# Tuning a minibinder against an Nlp-family regulator

The target is an Nlp-family transcriptional regulator from Rhodospirillales, possibly a single domain of it.

Target sequence: MALANQHPEDVKAAVRKTGITLTALGIRAGIPGATVRKCLYTPCPKGNRVVADYLGLDLFALWPEWYDRDGNRLSSRSRKTSAARSAGHRQKAAAA

The site includes the target's basic Lys12, Arg16, Arg37, Lys38 and Lys46, its acidic Glu9, and uncharged surface at Pro32, Ala34, Tyr41, Pro43 and Pro45. An 87-residue minibinder faces it with two helices.

Starting binder: HEEARREREREERYERADRRFARIYDRLWERFRRRRGYPESEEDEEYLQDKFDEKFFEAYRRHVPGDDINPSEEMLERIYDEVAAAL

Structure prediction before any mutation:
Amino acid sequence: MALANQHPEDVKAAVRKTGITLTALGIRAGIPGATVRKCLYTPCPKGNRVVADYLGLDLFALWPEWYDRDGNRLSSRSRKTSAARSAGHRQKAAAA
Amino acid sequence: HEEARREREREERYERADRRFARIYDRLWERFRRRRGYPESEEDEEYLQDKFDEKFFEAYRRHVPGDDINPSEEMLERIYDEVAAAL
């Protein structure tokens, strides 16, 4: 049973319910507001930690697709293979 | 030790990429904001920016592989063009 990341809109709502904007959170933490926004959609370790710390949640609780239970970044490999590979053999998979 | 150092270096790479992204994103967001008319309040700006984010990162995920932490400025400009056309 695979766990899924929190939807970006749910995370945004959780922050805003505390009474601040995403931009204000970035200012308080010394990172760009753009980083706070981006980290909800793609792995951004600094932004992810800022948001998680602010909400009092573990990185794994928010983004189990990106972080393990200890908060370490999961290895992202070519696990996302293109559909073309299922249609034919390519020797590129053995390359570094 | 070695693992901690490698992790710190990886995090620094992500942070550098994020700062570069932020500069470009802020420029593109300003362009969009100017096109649409500047929001009158921070709350209105957040709302408009949420709509921009939804389309922007939807296109981003279609064009930028998950392991590409530092897409080109040209790619981000292309993503912007799709968003501006959609909104």
């Amino acid at each position: 049973m695979a766990l899924a990341n929190q939807h970006p809109e749910d995370v945004k709502a959780a922050v805003r319910k505390t009474g601040i904007t995403l931009t204000a959170l970035g200012i308080r933490a010394g990172i760009p507001g753009a980083t706070v926004r981006k980290c909800l959609y793609t792995p951004c370790p600094k932004g992810n930690r800022v948001v998680a710390d602010y909400l009092g949640l573990d990185l794994f609780a928010l983004w189990p697709e990106w972080y393990d239970r200890d908060g370490n970044r999961l290895s992202s490999r070519s696990r996302k293979t293109s559909a073309a590979r299922s249609a034919g053999h390519r020797q590129k998979a053995a390359a570094a | 030790h070695e693992e901690a150092r490698r992790e710190r270096e990886r995090e620094e790479r992500y942070e550098r990429a994020d700062r570069r992204f932020a500069r470009i994103y802020d420029r593109l967001w300003e362009r969009f904001r100017r096109r649409r008319g500047y929001p009158e309040s921070e709350e209105d700006e957040e709302y408009l920016q949420d709509k921009f984010d939804e389309k922007f990162f939807e296109a981003y995920r279609r064009h930028v592989p998950g392991d590409d932490i530092n897409p080109s400025e040209e790619m981000l400009e292309r993503i912007y063009d799709e968003v501006a056309a959609a909104l």

All structures here are computed, so every effect on binding is a prediction, not a measurement. Each candidate adds binder mutations to the reference, the best design so far, and is compared with it. Residues belong to the binder unless attributed to the target.

## A4T, Y14E and A22E

Ala4 has no steady contact, while Tyr14 and Ala22 rest on target Pro45 and Pro32, respectively. What do a threonine and two glutamates do here?

They are expected to hurt badly. Thr4 and Glu14 make no steady contact, though Glu22 keeps target Pro32 and hydrogen-bonds to target Thr35. Lost packing or a bulkier position 22 could be responsible.

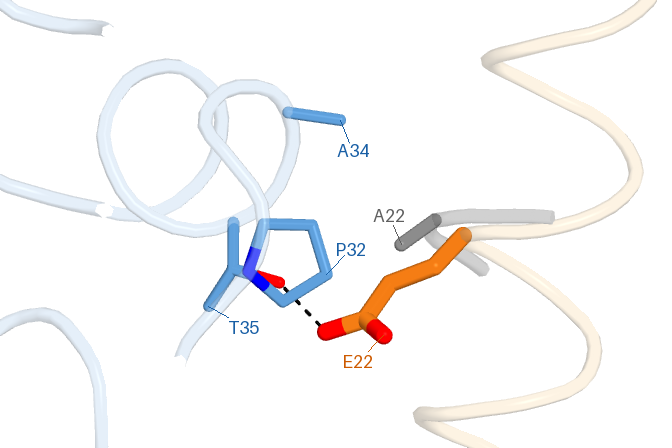
A22E beside target Pro32, Ala34 and Thr35, with the old side chain gray, the new one orange and target residues blue. In every panel, a dashed line is a polar contact in that particular model; the discussion ignores those that don't recur across predictions.

## A22G and E42Q

Ala22 meets target Pro32, and Glu42 meets target Thr21. What if one loses its methyl group and the other its charge?

The candidate outperforms the reference in silico, and both mutations carry forward. Gly22 only grazes target Pro32 and Ala34, while Gln42 keeps the old contact. Glycine may let helix 1 settle more comfortably, but the contacts offer no clear explanation.

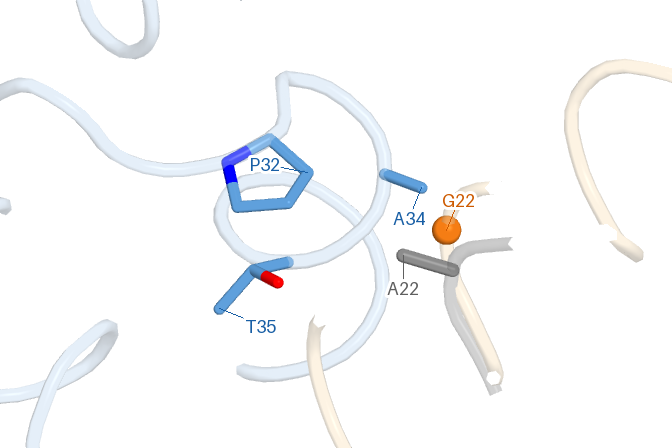
A22G near target Pro32, Ala34 and Thr35.

## Y25D, E46W and R61F

Tyr25 lies against target Ala34 and Arg37, Glu46 forms a salt bridge with target Arg16, and Arg61 brushes target Tyr41. How does changing all three fare?

It underperforms severely in silico. The model finds no reliable placement for the binder, perhaps because aromatic packing and a charge pair disappear together.

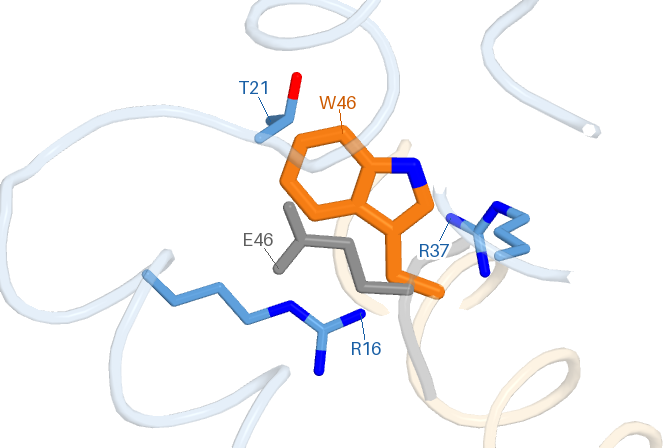
E46W laid onto the earlier pose, with target Arg16, Thr21 and Arg37.

## D18R, F57E and R61V

Asp18 touches target Thr35, Phe57 nestles against target Arg37, Lys38 and Tyr41, and Arg61 skims that tyrosine. What follows from replacing them?

The mutations are expected to hurt greatly, and the binding pose becomes uncertain. Glutamate probably cannot replace a ring that covers the greasy stems of arginine and lysine.

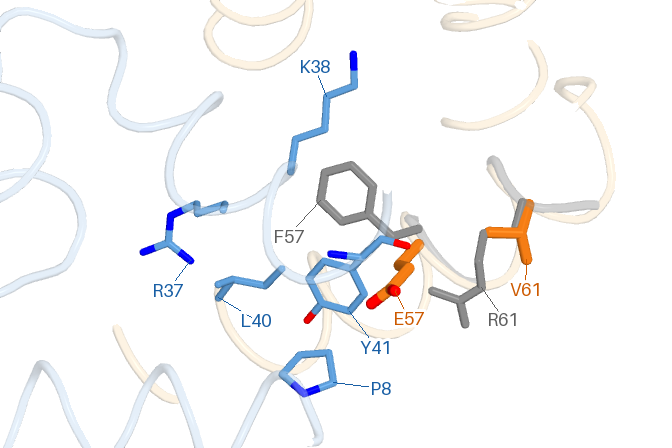
F57E and R61V laid onto the earlier pose, with target Arg37, Lys38 and Tyr41.

## Y14E, D18N and G66E

Tyr14 sits on target Pro45, Asp18 touches target Thr35, and Gly66, in a loop, has no steady partner. How do two glutamates and an asparagine compare?

They are expected to help, and this candidate becomes the reference. Glu14 retains target Pro45 and hydrogen-bonds to the backbone of target Lys46. Asn18 makes only light contacts, and Glu66 reaches target Pro43. The added contacts may explain the gain, but Y14E also appears in a losing candidate, so context seems to matter.

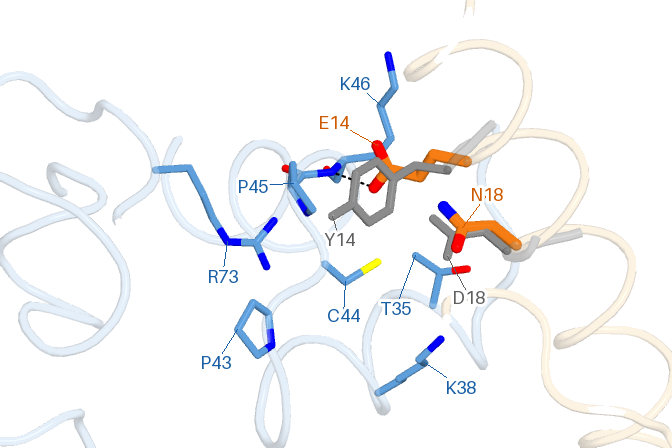
Y14E and D18N near target Thr35, Pro45 and Lys46.

## G22R, E46N and E66I

Gly22 grazes target Pro32 and Ala34, Glu46 pairs with target Arg16, and Glu66 leans on target Pro43. What happens when the charges are redistributed?

In silico, the candidate underperforms by a wide margin. All three new residues pack against the same neighbors, but Asn46 cannot form the salt bridge, and Asp50 loses its bridge to target Arg37. Packing apparently does not compensate for charge pairing.

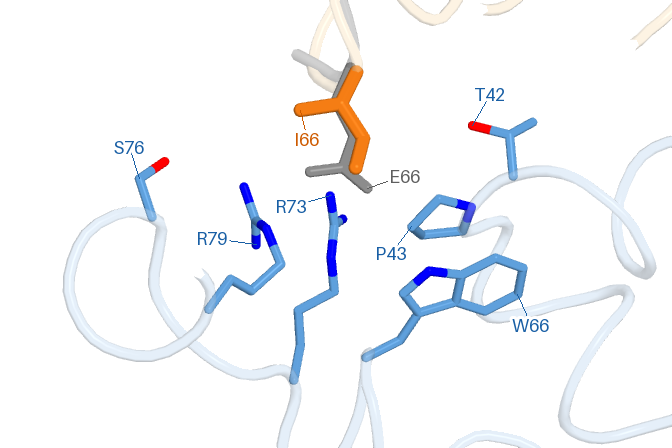
E66I near target Thr42, Pro43 and Arg73.

## N18Q, Y25D and D53E

Asn18 lightly touches the target around Thr35, Tyr25 covers target Ala34 and Arg37, and Asp53 bridges target Lys12 and Arg37. What comes of lengthening two side chains and trading a ring for an acid?

The combination is expected to hurt heavily, and no dependable pose emerges. Both candidates containing Y25D end this way, which casts suspicion on that mutation without isolating it.

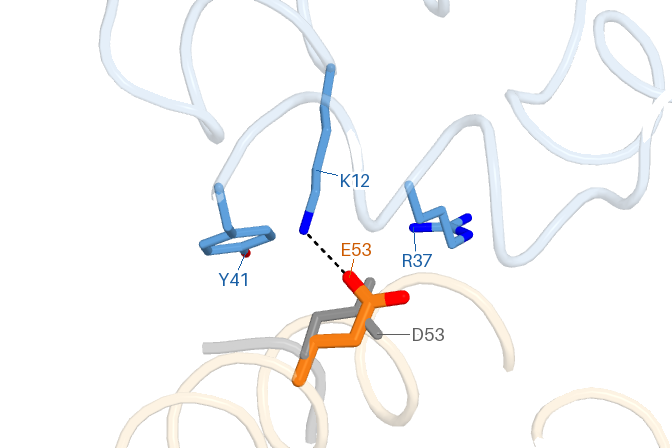
D53E laid onto the earlier pose, with target Lys12, Arg37 and Tyr41.

## E14R, Q49Y and E66G

Glu14 contacts target Pro45 and Lys46, Gln49 hydrogen-bonds to target Arg37, and Glu66 touches target Pro43. How do arginine, tyrosine and glycine serve instead?

They underperform sharply in silico. The binder shifts, Arg14 merely brushes target Arg28, and Gly66 loses contact. Tyr49 still packs on target Arg37 but hydrogen-bonds to target Thr23. Losing several anchors probably lets the binder slide.

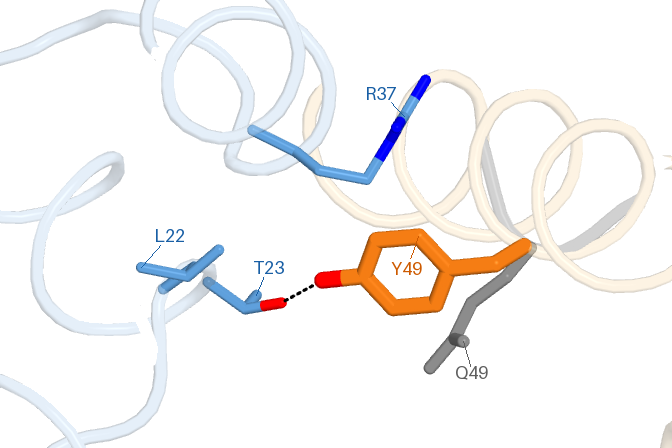
Q49Y with target Leu22, Thr23 and Arg37, the old binder laid onto the new pose.

## E15N, N18A and D50Y

Glu15 has no steady partner, Asn18 skims the target around Thr35, and Asp50 bridges target Lys12, Arg16 and Arg37. What if all three positions are neutral?

This is expected to hurt a great deal. Asn15 hydrogen-bonds to target Lys46 and Ala18 packs on target Pro32 and Thr35, but Tyr50 turns to target His7 and Glu9. Removing the acid from that basic cluster is the likeliest cost.

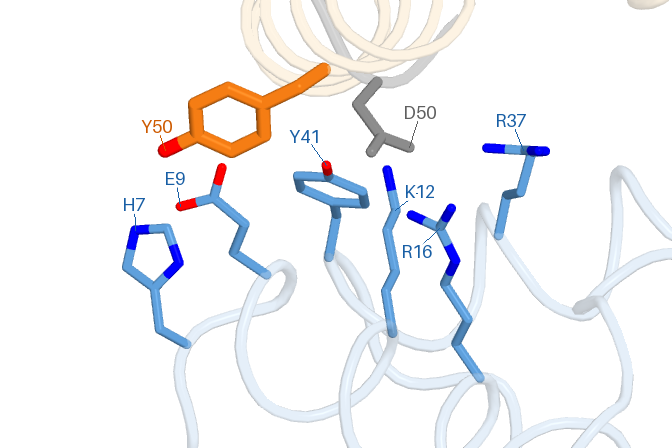
D50Y among target His7, Glu9, Lys12, Arg16 and Arg37.

## E46K, R61K and I69P

Glu46 pairs with target Arg16, Arg61 now hydrogen-bonds to the backbone of target Tyr41, and Ile69 grazes target Lys38. Where do two lysines and a proline lead?

The candidate underperforms badly in silico. The pose shifts, Lys61 loses the hydrogen bond, and Pro69 has no steady contact. Lys46 lies against target Arg16, plausibly exchanging attraction for repulsion.

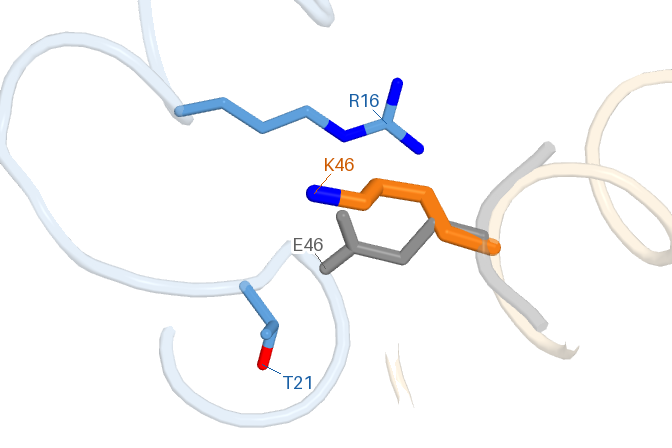
E46K beside target Arg16 and Thr21.

## E14I and F57Q

Glu14 holds target Pro45 and Lys46, while Phe57 covers target Arg37, Lys38 and Tyr41. What if the polar position turns hydrophobic and the hydrophobic one polar?

The exchange is expected to hurt severely. The binder adopts a different pose, with Ile14 faintly touching target Arg28 and Gln57 near target Gly26 and Pro32. The ring may help fix the binder's orientation.

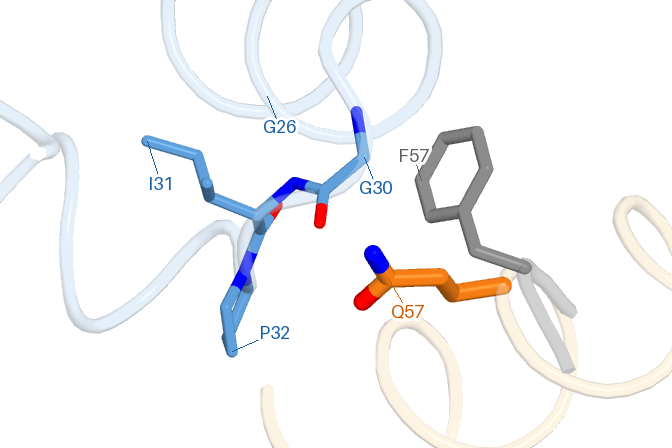
F57Q with target Gly26, Gly30, Ile31 and Pro32, the old binder laid onto the new pose.

## E14Y, Q49R and E66G

Glu14 contacts target Pro45 and Lys46, Glu66 touches target Pro43, and Gln49 hydrogen-bonds to target Arg37. How do two reversions fare alongside a new arginine?

Together they greatly underperform the reference in silico. In a shifted pose, Tyr14 contacts target Pro45 and Arg73, and Gly66 has no steady partner. Arg49 sits close to target Arg37, where like charges probably add to any cost of the reversions.

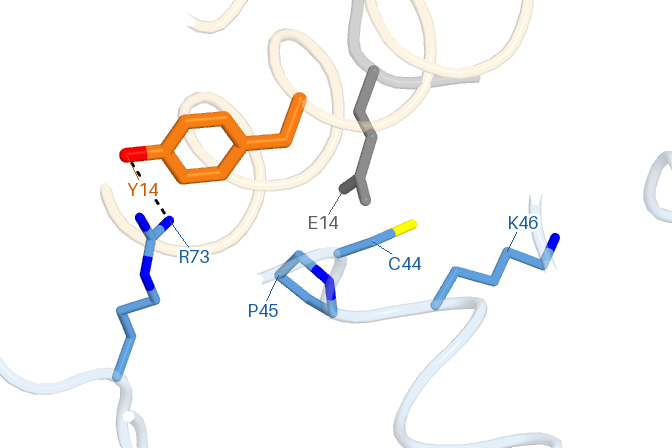
E14Y near target Cys44, Pro45, Lys46 and Arg73.

## R19E, Y47K and Q49L

Arg19 brushes target Pro32, Tyr47 has no steady target contact, and Gln49 engages target Arg37. What do two charge changes and a leucine bring?

They are expected to hurt substantially. Glu19 gains a salt bridge to target Lys46, and Lys47 stays clear of the target. Leu49 packs on target Arg37 without hydrogen-bonding, and the pose shifts. All three replacements for Gln49 lose that bond, suggesting that its amide matters.

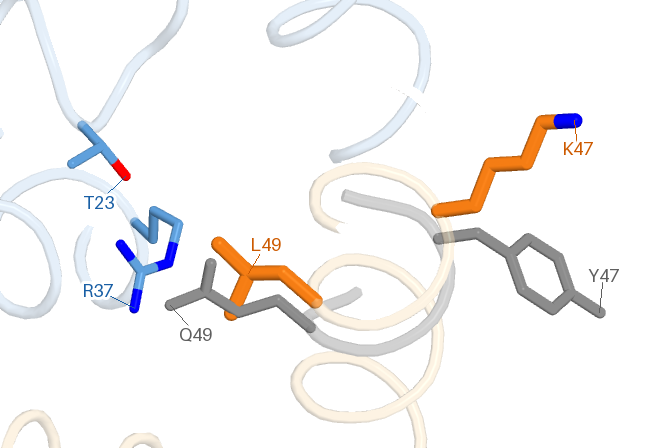
Q49L and Y47K with target Thr23 and Arg37.

## E14R, E54D and F57L

Glu14 contacts target Pro45 and Lys46, Glu54 lies near the like-charged target Glu9, and Phe57 covers target Arg37, Lys38 and Tyr41. What does a charge reversal do alongside two smaller side chains?

It underperforms markedly in silico. In a different pose, Arg14 approaches the like-charged target Arg28, while Asp54 and Leu57 move toward target Pro32. Hydrophobicity alone may not suffice at 57, though position 14 changes too.

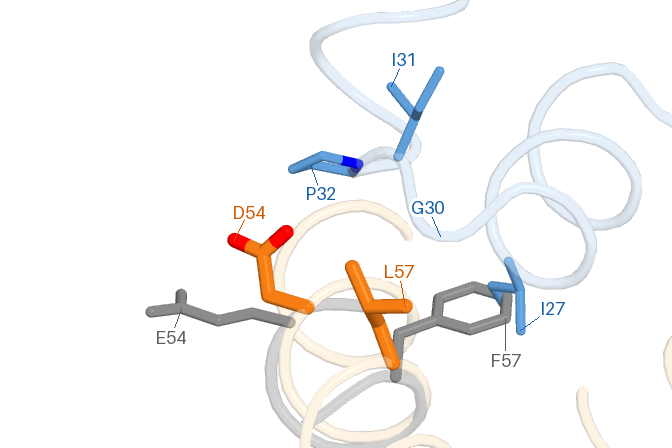
F57L and E54D with target Ile27, Gly30, Ile31 and Pro32, the old binder laid onto the new pose.

## N18T and E54D

Asn18 lightly touches target Pro32, Thr35, Cys44 and Lys46, and Glu54 neighbors target Glu9. What is the effect of two modest substitutions?

They are expected to hurt, though less than the preceding set. Thr18 packs on target Pro32 and Thr35, and Asp54 hydrogen-bonds to target Tyr41 while remaining near target Glu9. Glu14 loses its backbone hydrogen bond, which may outweigh these gains.

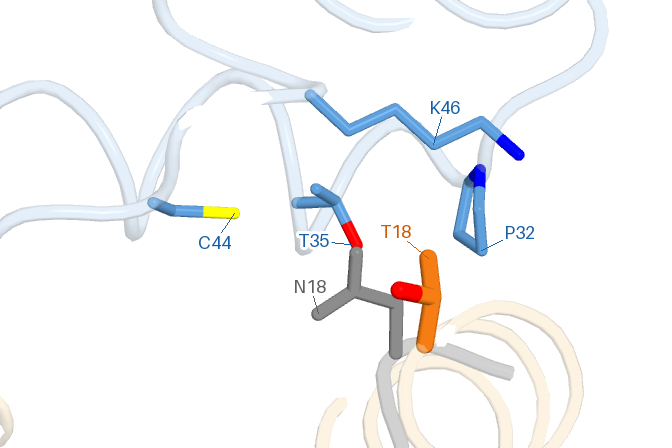
N18T among target Pro32, Thr35, Cys44 and Lys46.

## F21D, Y25M and E46Y

Phe21 and Tyr25 share target Ala34 and reach target Lys38 and Arg37, respectively, while Glu46 pairs with target Arg16. What if helix 1 gives up two rings and helix 2 gains one?

The candidate underperforms in silico. Asp21 bridges to target Lys38, but Met25 makes only faint contact and Tyr46 merely packs on target Arg16. The pose shifts, and Gln49 and Asp50 lose polar bonds to target Arg37. The new salt bridge may offset part of the loss.

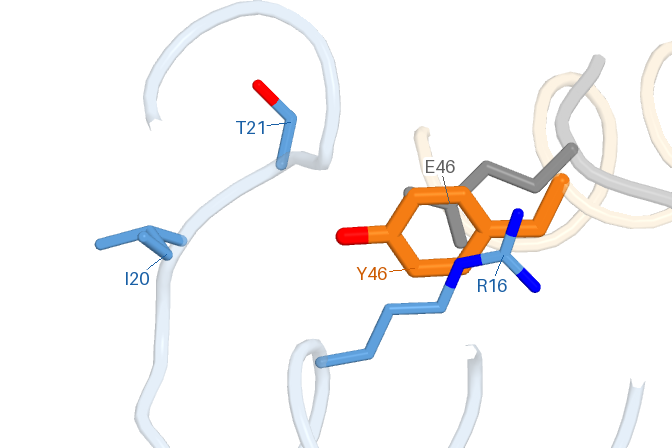
E46Y near target Arg16, Ile20 and Thr21.

## N18D and E46P

Asn18 skims the target around Thr35, and Glu46 bridges to target Arg16. How does restoring one acid while replacing another with proline work out?

The pair is expected to hurt strongly. Asp18 stays in light contact, Pro46 hardly reaches target Arg16, and Glu14 loses both its partners. Proline removes the salt bridge and may also distort helix 2.

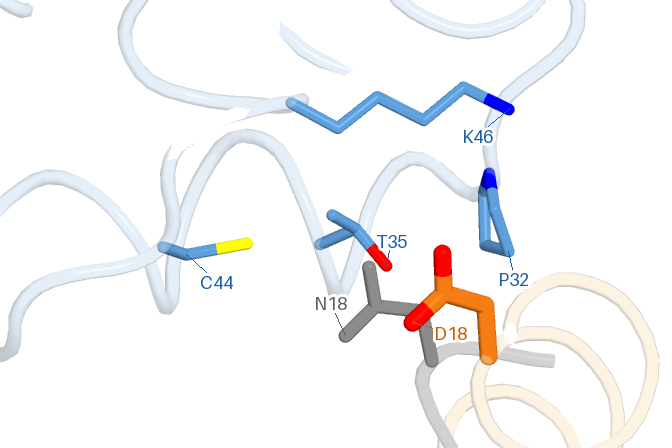
N18D among target Pro32, Thr35, Cys44 and Lys46.

## What this target wants

The best design carries Y14E, D18N, A22G, E42Q and G66E. It far outperforms the starting binder in silico, with a confidently modeled interface.

Final binder: HEEARREREREEREERANRRFGRIYDRLWERFRRRRGYPESQEDEEYLQDKFDEKFFEAYRRHVPEDDINPSEEMLERIYDEVAAAL

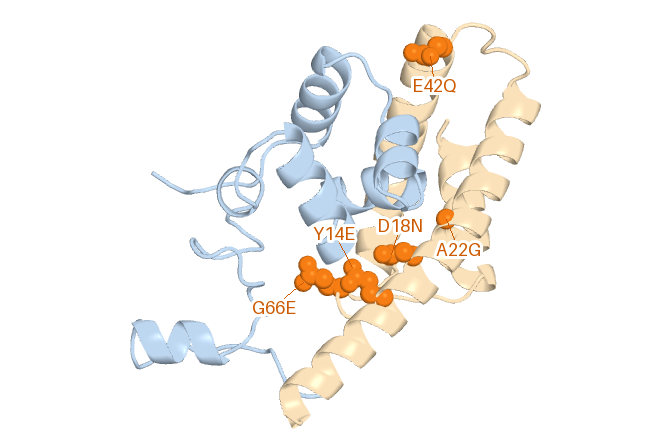
The final complex, with the target pale blue, the binder pale orange and side chains that differ from the start as orange spheres.

The predictions favor acids at binder positions 46, 50 and 53, facing the target's Lys12, Arg16 and Arg37, with Gln49 also hydrogen-bonding to that last arginine. They favor aromatic rings at 21, 25 and 57, covering target Ala34, Arg37, Lys38 and Tyr41, while Tyr60 engages target Lys38. Around this core, Glu14 and Arg61 hydrogen-bond to the target's backbone, Glu66 rests on target Pro43, and Asn18 and Gly22 keep contact light.

The predictions argue against positive charge at 14, 46 or 49, proline at 46, bulk at 22, and giving up the central acids or rings for new contacts elsewhere. Because every candidate combines mutations, these preferences are inferred from patterns and remain uncertain for any single position.